# Minibinder design against a TIGR02444 family protein

The target is a TIGR02444 family protein from a Pseudomonadales bacterium. The binder is a 67-residue minibinder, and most of its contacts come from its second helix.

Target sequence: MSAHESFWDYSCRVYALPGVSTLCLRLQNEHGQDVNMLLFAAWFAGTRGELSDALLQQALAFSQSWAGAVVRPLRGARGWLKETLEDLSPVSTLERDGMQELRTQIKALELRTEQYQQTRLEALVSDVVQALTARQQQHAMSVNLQRVAACYTQPSPALQEALSALCSALASA

Starting binder sequence: MSEEKFNEIKKIALEAMKEAKDSKEIRELAYLALRFADIFYDDLEKEDVEEFRKEIEELLEEYEKKQ

Complex structures are predicted, and binding is judged from how those modelled interfaces rate; nothing here is measured.

In the starting model, binder Y31 sits among target W8, S11, C12 and Y15 and hydrogen-bonds to Q118. Binder E28 hydrogen-bonds to W8, while K24 forms a salt bridge with D9. Further along the helix, binder R35 pairs with target E114. Binder D42 and D43 face a basic patch on the target: D42 pairs with R78, and D43 with K82, R103 and K107. From the third helix, binder R53 hydrogen-bonds to T22 and L60 rests against A16.

Each mutant below is compared with the best design so far, and replaces it only if it is predicted to do better.

## 1. Y31V + Y41T

This double mutant is predicted to impair binding, so neither substitution is kept. In the best design so far, binder Y31 fills a pocket of target W8, S11, C12 and Y15 and hydrogen-bonds to Q118, while Y41 only grazes N29. The mutant's model is too uncertain to show replacement contacts. Valine is smaller and has no hydroxyl, so the loss of Y31 may matter, but the two changes are not separated.

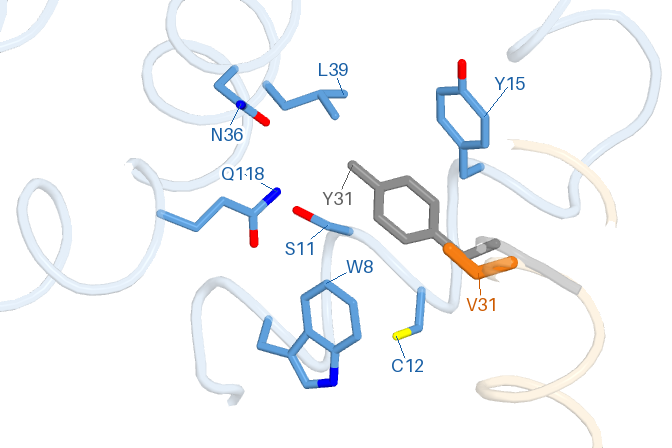
Close-up of Y31V near target W8, S11, C12, Y15 and Q118, with the old binder side chain in gray, the new one in orange and target residues in blue. The close-ups each come from a single predicted structure, whose polar contacts are dashed; some don't hold up in repeat predictions, and the text doesn't count them.

## 2. D42F + E50K

With these two substitutions the modelled interface deteriorates, and the best design so far stands. Binder D42 starts with a salt bridge to target R78, and its backbone hydrogen-bonds to K82. Binder E50 has no steady target contact. The mutant's pose is not reliable enough to read. A plausible reason is that phenylalanine removes a negative charge from a basic part of the target; the contacts say nothing about the share of E50K.

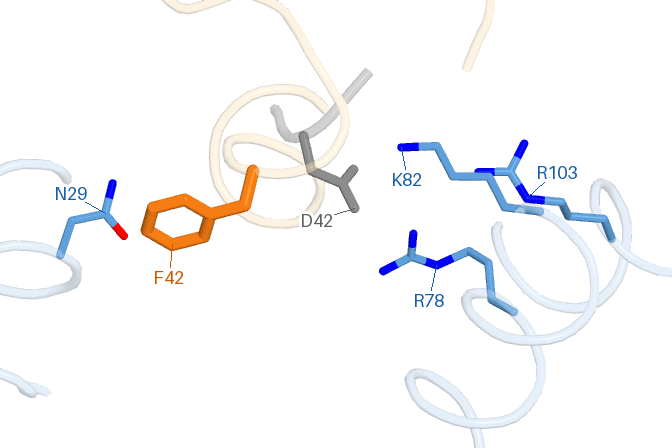
Close-up of D42F in the binder, with target N29, R78, K82 and R103.

## 3. K5E

This single substitution is predicted to improve binding, and E5 is carried forward. Binder K5, on the first helix, makes only slight contact with target T104. In its place, E5 forms a salt bridge with target K107. The likely reason is charge: a glutamate suits a neighboring lysine, whereas the original lysine does not.

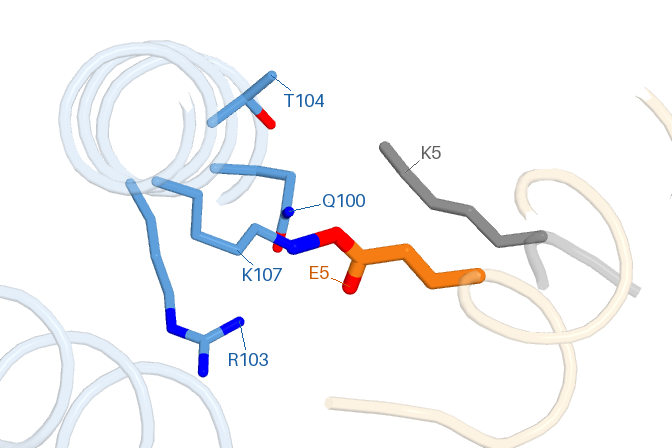
Close-up of K5E in the binder, with target Q100, R103, T104 and K107.

## 4. F40Y + R53Y

The pair is computed to be unfavorable and is dropped. Binder F40 lies against target R78, K107 and E110. Binder R53 contacts S21 and hydrogen-bonds to both S21 and T22. No trustworthy contacts can be read for either new tyrosine. Losing the charged, strongly polar arginine may cost hydrogen bonds at S21 and T22, though F40Y could equally be responsible.

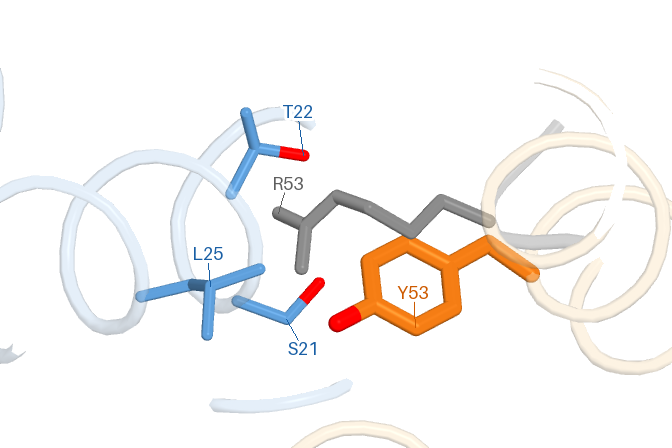
Close-up of R53Y in the binder, with target S21, T22 and L25.

## 5. R27Y + I39R + D42E

This triple mutant is predicted to boost binding, and all three substitutions are carried forward. Binder Y27 lies on target C12 and A16, where R27 had touched C12 and R13. R39 replaces an isoleucine that leaned on E114, and forms salt bridges with E110 and E114 despite having R75 nearby. E42 pairs with R78 and R103, where D42 had only brushed K82. The new charge pairs probably help, but the gain belongs to the set.

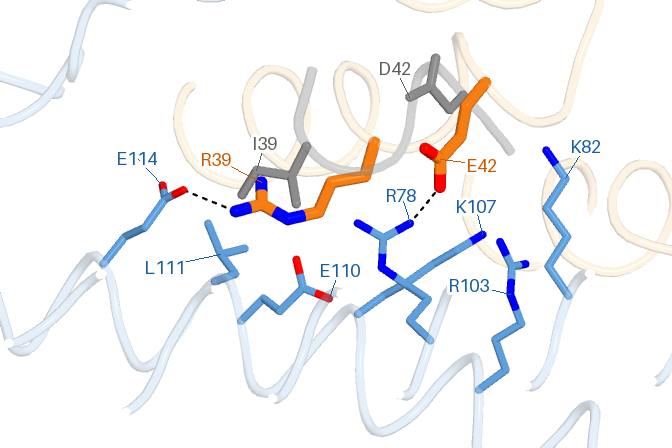
Close-up of I39R and D42E, with the old binder laid onto the new pose, near target R78, K82, R103, K107, E110, L111 and E114.

## 6. R39Y

The substitution is predicted to impair binding severely, so R39 stays. Binder R39 holds salt bridges to target E110 and E114. Y39 still touches both, along with L111, and hydrogen-bonds to E114, but it carries no positive charge. That missing charge beside two acidic residues is the likeliest cause. Binder E5 also loses its contacts with target T104.

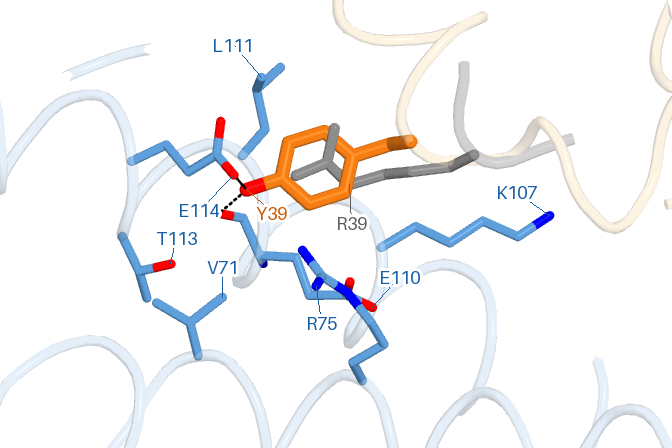
Close-up of R39Y in the binder, with target R75, E110, L111 and E114 among the residues drawn.

## 7. E28L + R39K + R53T

Here the modelled interface deteriorates sharply, and none of the three substitutions is kept. The best design so far has binder E28 hydrogen-bonded to target W8 and resting on C12, R39 paired with E110 and E114, and R53 hydrogen-bonded to S21. The mutant's model is too unsure to show what replaces them. Leucine cannot keep the side-chain hydrogen bond to W8, which may contribute, but R39K and R53T are just as open to blame.

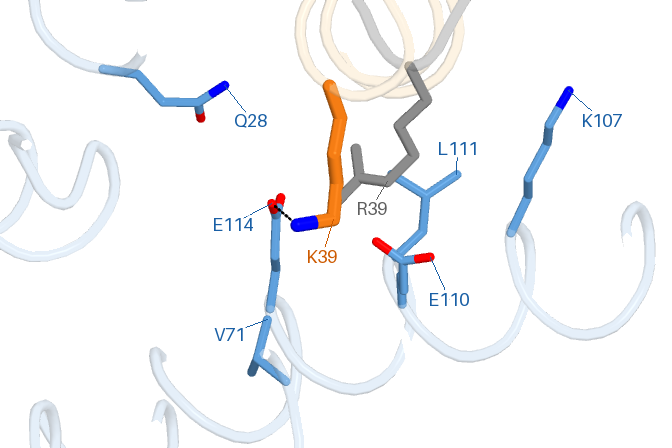
Close-up of R39K in the binder, with target Q28, E110, L111 and E114 among the residues drawn.

## 8. Y27R + E28T + R39Y

This combination is predicted to diminish binding greatly, and the best design so far is unchanged. It replaces binder Y27, which rests on target C12 and A16, E28, which contacts W8 and C12, and R39, which pairs with E110 and E114. The new contacts cannot be read with confidence. R39Y is already strongly unfavorable by itself, so the lost positive charge probably accounts for part of the damage; the other two shares are unknown.

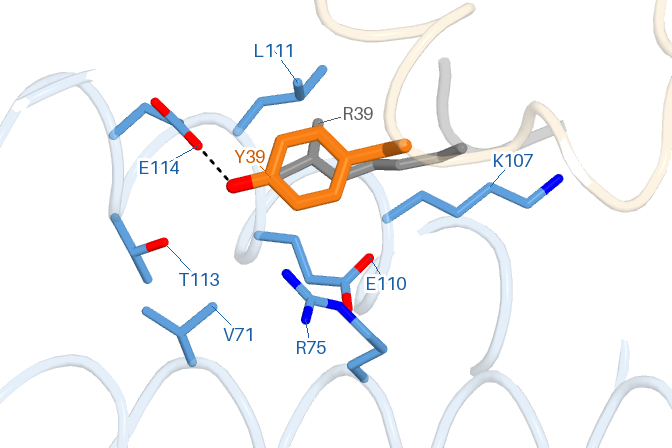
Close-up of R39Y in the Y27R + E28T + R39Y mutant, with target R75, E110, L111 and E114 among the residues drawn.

## 9. E42H

The substitution is computed to be unfavorable, and E42 remains. Binder E42 forms salt bridges with target R78 and R103, and its backbone hydrogen-bonds to K82. H42 has only slight contact with N29. Histidine lacks the negative charge that suits this basic patch, which is the probable reason. Elsewhere, binder R39 loses its salt bridge to E110 and D43 loses the one to K107.

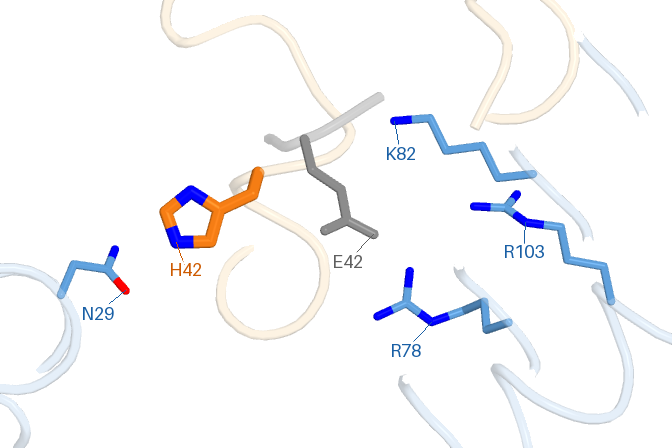
Close-up of E42H in the binder, with target N29, R78, K82 and R103.

## 10. E5N + E28M

Together these substitutions are predicted to improve binding, and both are carried forward. Binder N5 keeps the hydrogen bond to target T104 but not the closer packing of E5. M28 still rests on W8 and C12, though E28's hydrogen bond to W8 is gone. Binder M1 now touches R96. The contacts lost and gained do not clearly explain the improvement, and neither substitution can claim it alone.

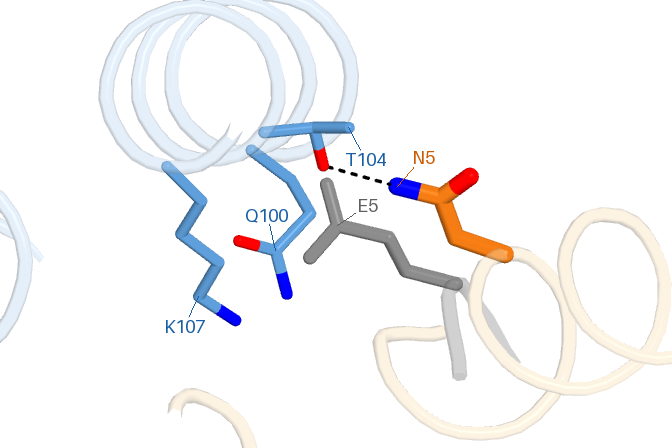
Close-up of E5N in the binder, with target Q100, T104 and K107.

## 11. D38N

Alone, this substitution is predicted to impair binding severely, so D38 is retained for now. Binder D38 rests on target L25. N38 does too, and adds side-chain hydrogen bonds to Y15 and to the backbone of S21. Against that, binder N5 loses its hydrogen bond to T104 and K24 its contact with D9. The local contacts look richer, so they do not explain a drop this large.

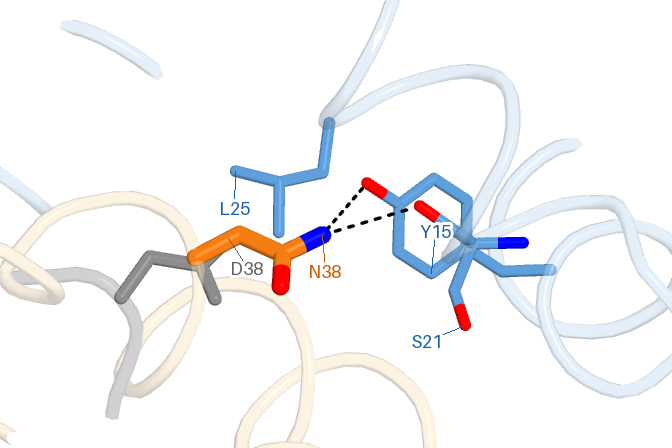
Close-up of D38N in the binder, with target Y15, S21 and L25.

## 12. M28E + A37L + D38N

With these three substitutions the modelled interface improves, and all are carried forward; position 28 returns to its starting glutamate. Binder E28 regains the hydrogen bond to target W8. N38 again reaches Y15 and the backbone of S21, and its own backbone hydrogen-bonds to Q28. L37 has no steady target contact. Since D38N by itself does badly, its companions appear to matter, but the contacts do not show whether M28E, A37L or both make the difference.

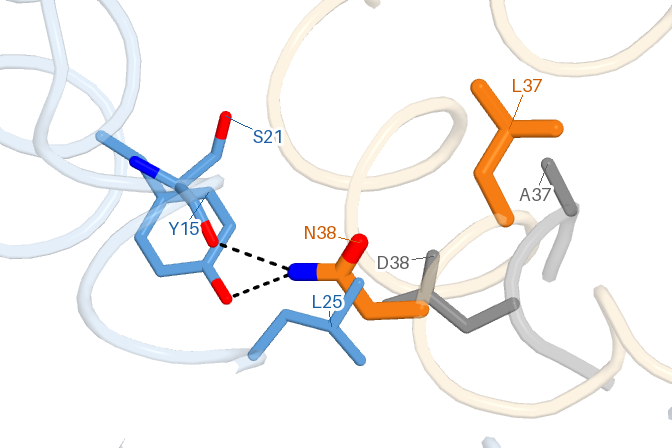
Close-up of D38N and A37L in the binder, with target Y15, S21 and L25.

## 13. D43E

This mutant is predicted to bind about as well as the best design so far, which keeps D43. Binder D43 forms salt bridges with target K82, R103 and K107. E43 pairs with R78, R103 and K107 and lies against K82. Both side chains are negatively charged, which probably explains why the basic patch accepts either.

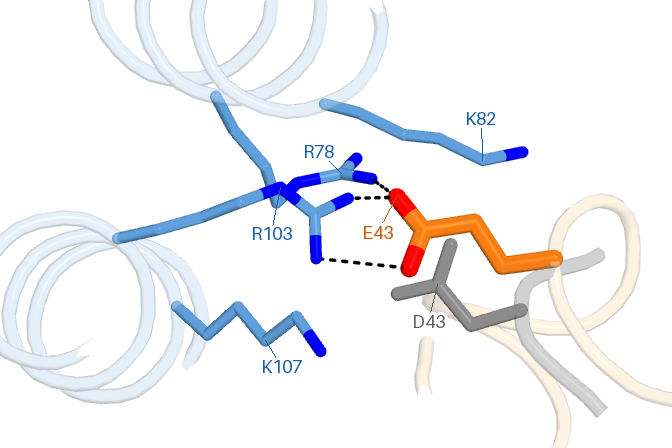
Close-up of D43E in the binder, with target R78, K82, R103 and K107.

## 14. R35K + Y41F

The double mutant is predicted to diminish binding, and neither substitution is kept. Binder K35 preserves the salt bridge to target E114 but loses R35's contact with Y15 and hydrogen bond to N36. F41 still rests on L25, while Y41's hydrogen bond to N29 disappears, as expected without a hydroxyl. Lost polar contacts may underlie the result, with no way to divide it between the two positions.

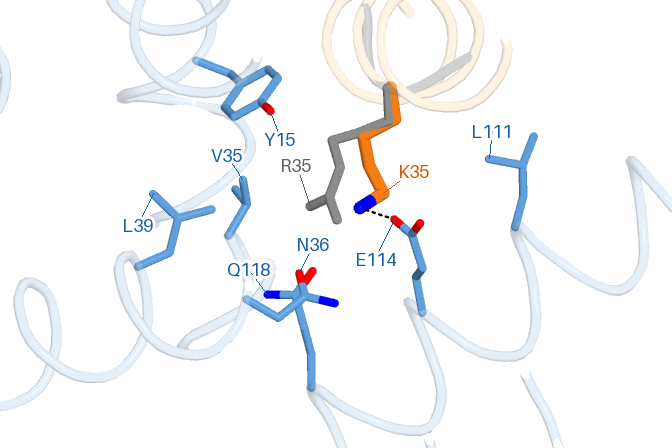
Close-up of R35K in the binder, with target Y15, N36, L111, E114 and Q118 among the residues drawn.

## 15. K24R + Y27F + E42R

This set is computed to be highly unfavorable and is not carried forward. Binder R24 keeps the salt bridge to target D9, and F27 rests on C12, R13 and A16 just as Y27 does. R42 makes slight contact with N29 and K82, while binder D43 swaps its K107 salt bridge for one with R78. Placing a positive charge beside the basic patch is a reasonable suspect, though E42R is not tested alone.

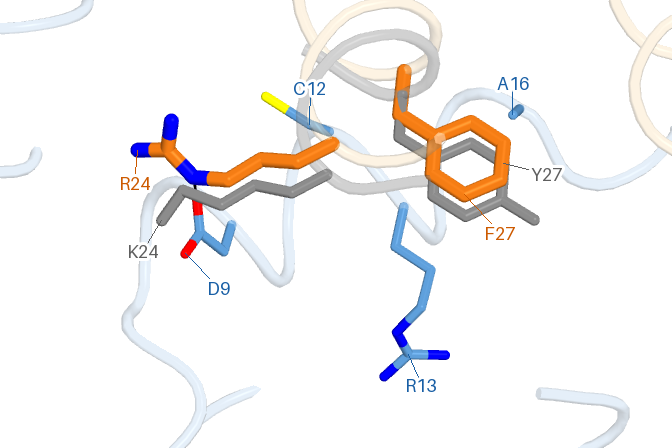
Close-up of Y27F and K24R in the binder, with target D9, C12, R13 and A16.

## 16. E28D + R39A

The pair is predicted to impair binding severely, so E28 and R39 stay. Binder D28 keeps the hydrogen bond to target W8 but loses the packing on W8 and C12, and sits near the like-charged D9. A39 barely meets R78 and L111, giving up R39's salt bridge to E114 and hydrogen bond to Q28. Alanine's small, uncharged side chain is a likely contributor; the part played by E28D is unresolved.

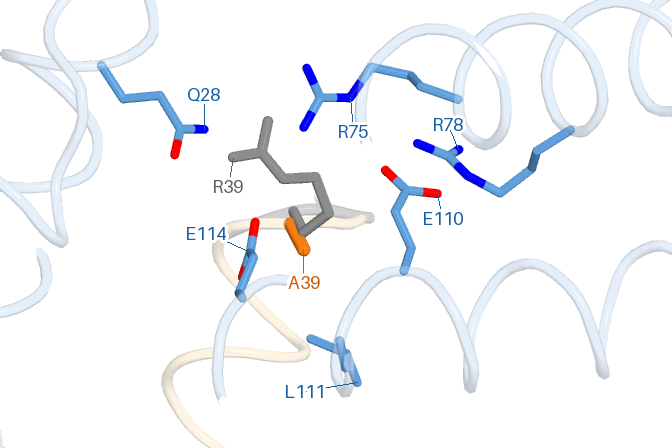
Close-up of R39A in the binder, with target Q28, R75, R78, E110, L111 and E114.

## 17. N38L + E42Q + L60M

With this trio the modelled interface deteriorates badly, and the best design so far stands. Binder L38 rests on target L25, Q28 and V35 and keeps the backbone hydrogen bond to Q28, but loses the side-chain hydrogen bonds to Y15 and the S21 backbone. Q42 has no steady contact, and M60 touches A16 less than L60 does. Leucine's nonpolar side chain cannot replace asparagine's hydrogen bonds, a possible cause among three.

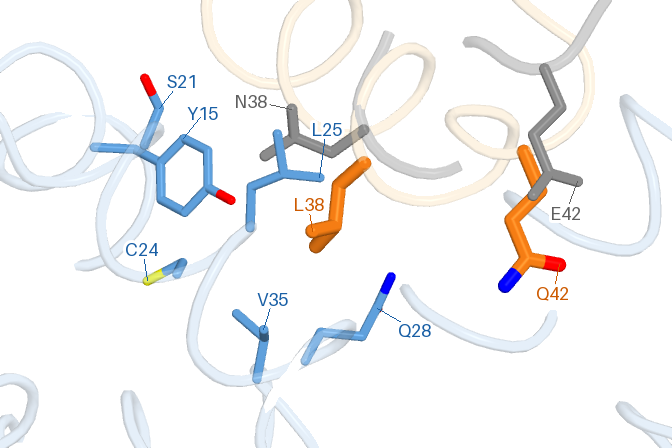
Close-up of N38L and E42Q in the binder, with target Y15, S21, L25, Q28 and V35 among the residues drawn.

## The overall best design

The overall best is the mutant from trial 12. Relative to the start it carries K5N + R27Y + A37L + D38N + I39R + D42E, and it is predicted to bind far better.

Final binder sequence: MSEENFNEIKKIALEAMKEAKDSKEIYELAYLALRFLNRFYEDLEKEDVEEFRKEIEELLEEYEKKQ

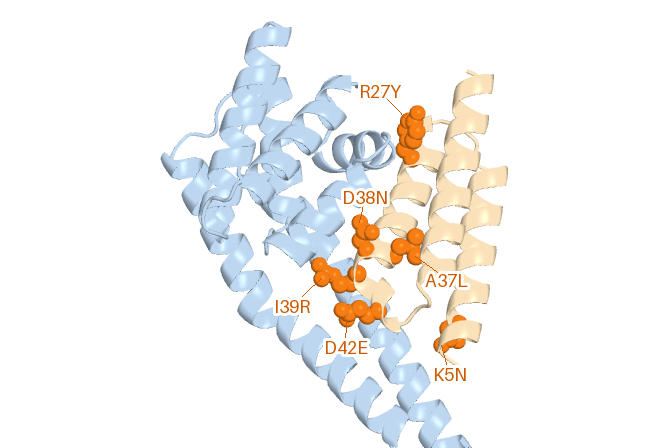
The whole final complex, with the target in pale blue, the binder in pale orange and the side chains that differ from the start as orange spheres.

## What this target wants from a binder

The predictions favor a second helix that matches the target's charges. Near target E110 and E114, binder position 39 wants arginine: tyrosine alone is strongly unfavorable, and lysine and alanine appear only in losing combinations. R35 also pairs with E114, and lysine there loses out alongside Y41F.

Toward target R78, K82, R103 and K107, the binder should stay acidic. Position 43 accepts aspartate or glutamate about equally. At position 42, glutamate is the safest choice: histidine alone does worse, and phenylalanine, arginine and glutamine all sit in losing sets.

Around target W8, C12 and Y15, the predictions favor keeping Y31, with aromatic Y27 and E28 beside it. The evidence is softer here, because changes at these positions always come with others, and methionine at 28 also features in one improvement.

Position 38 depends on its surroundings. Asparagine offers hydrogen bonds to target Y15 and S21, yet helps only in company with M28E and A37L. At position 5, glutamate beats lysine; asparagine follows in a winning pair, so its own merit is unproven. Keeping R53 and L60 is the cautious choice, as their replacements appear only in losing groups.

Above all, avoid removing the positive charge at 39 or the negative charge at 42, and do not judge a substitution by its new contacts alone: D38N gains hydrogen bonds and still fares far worse by itself.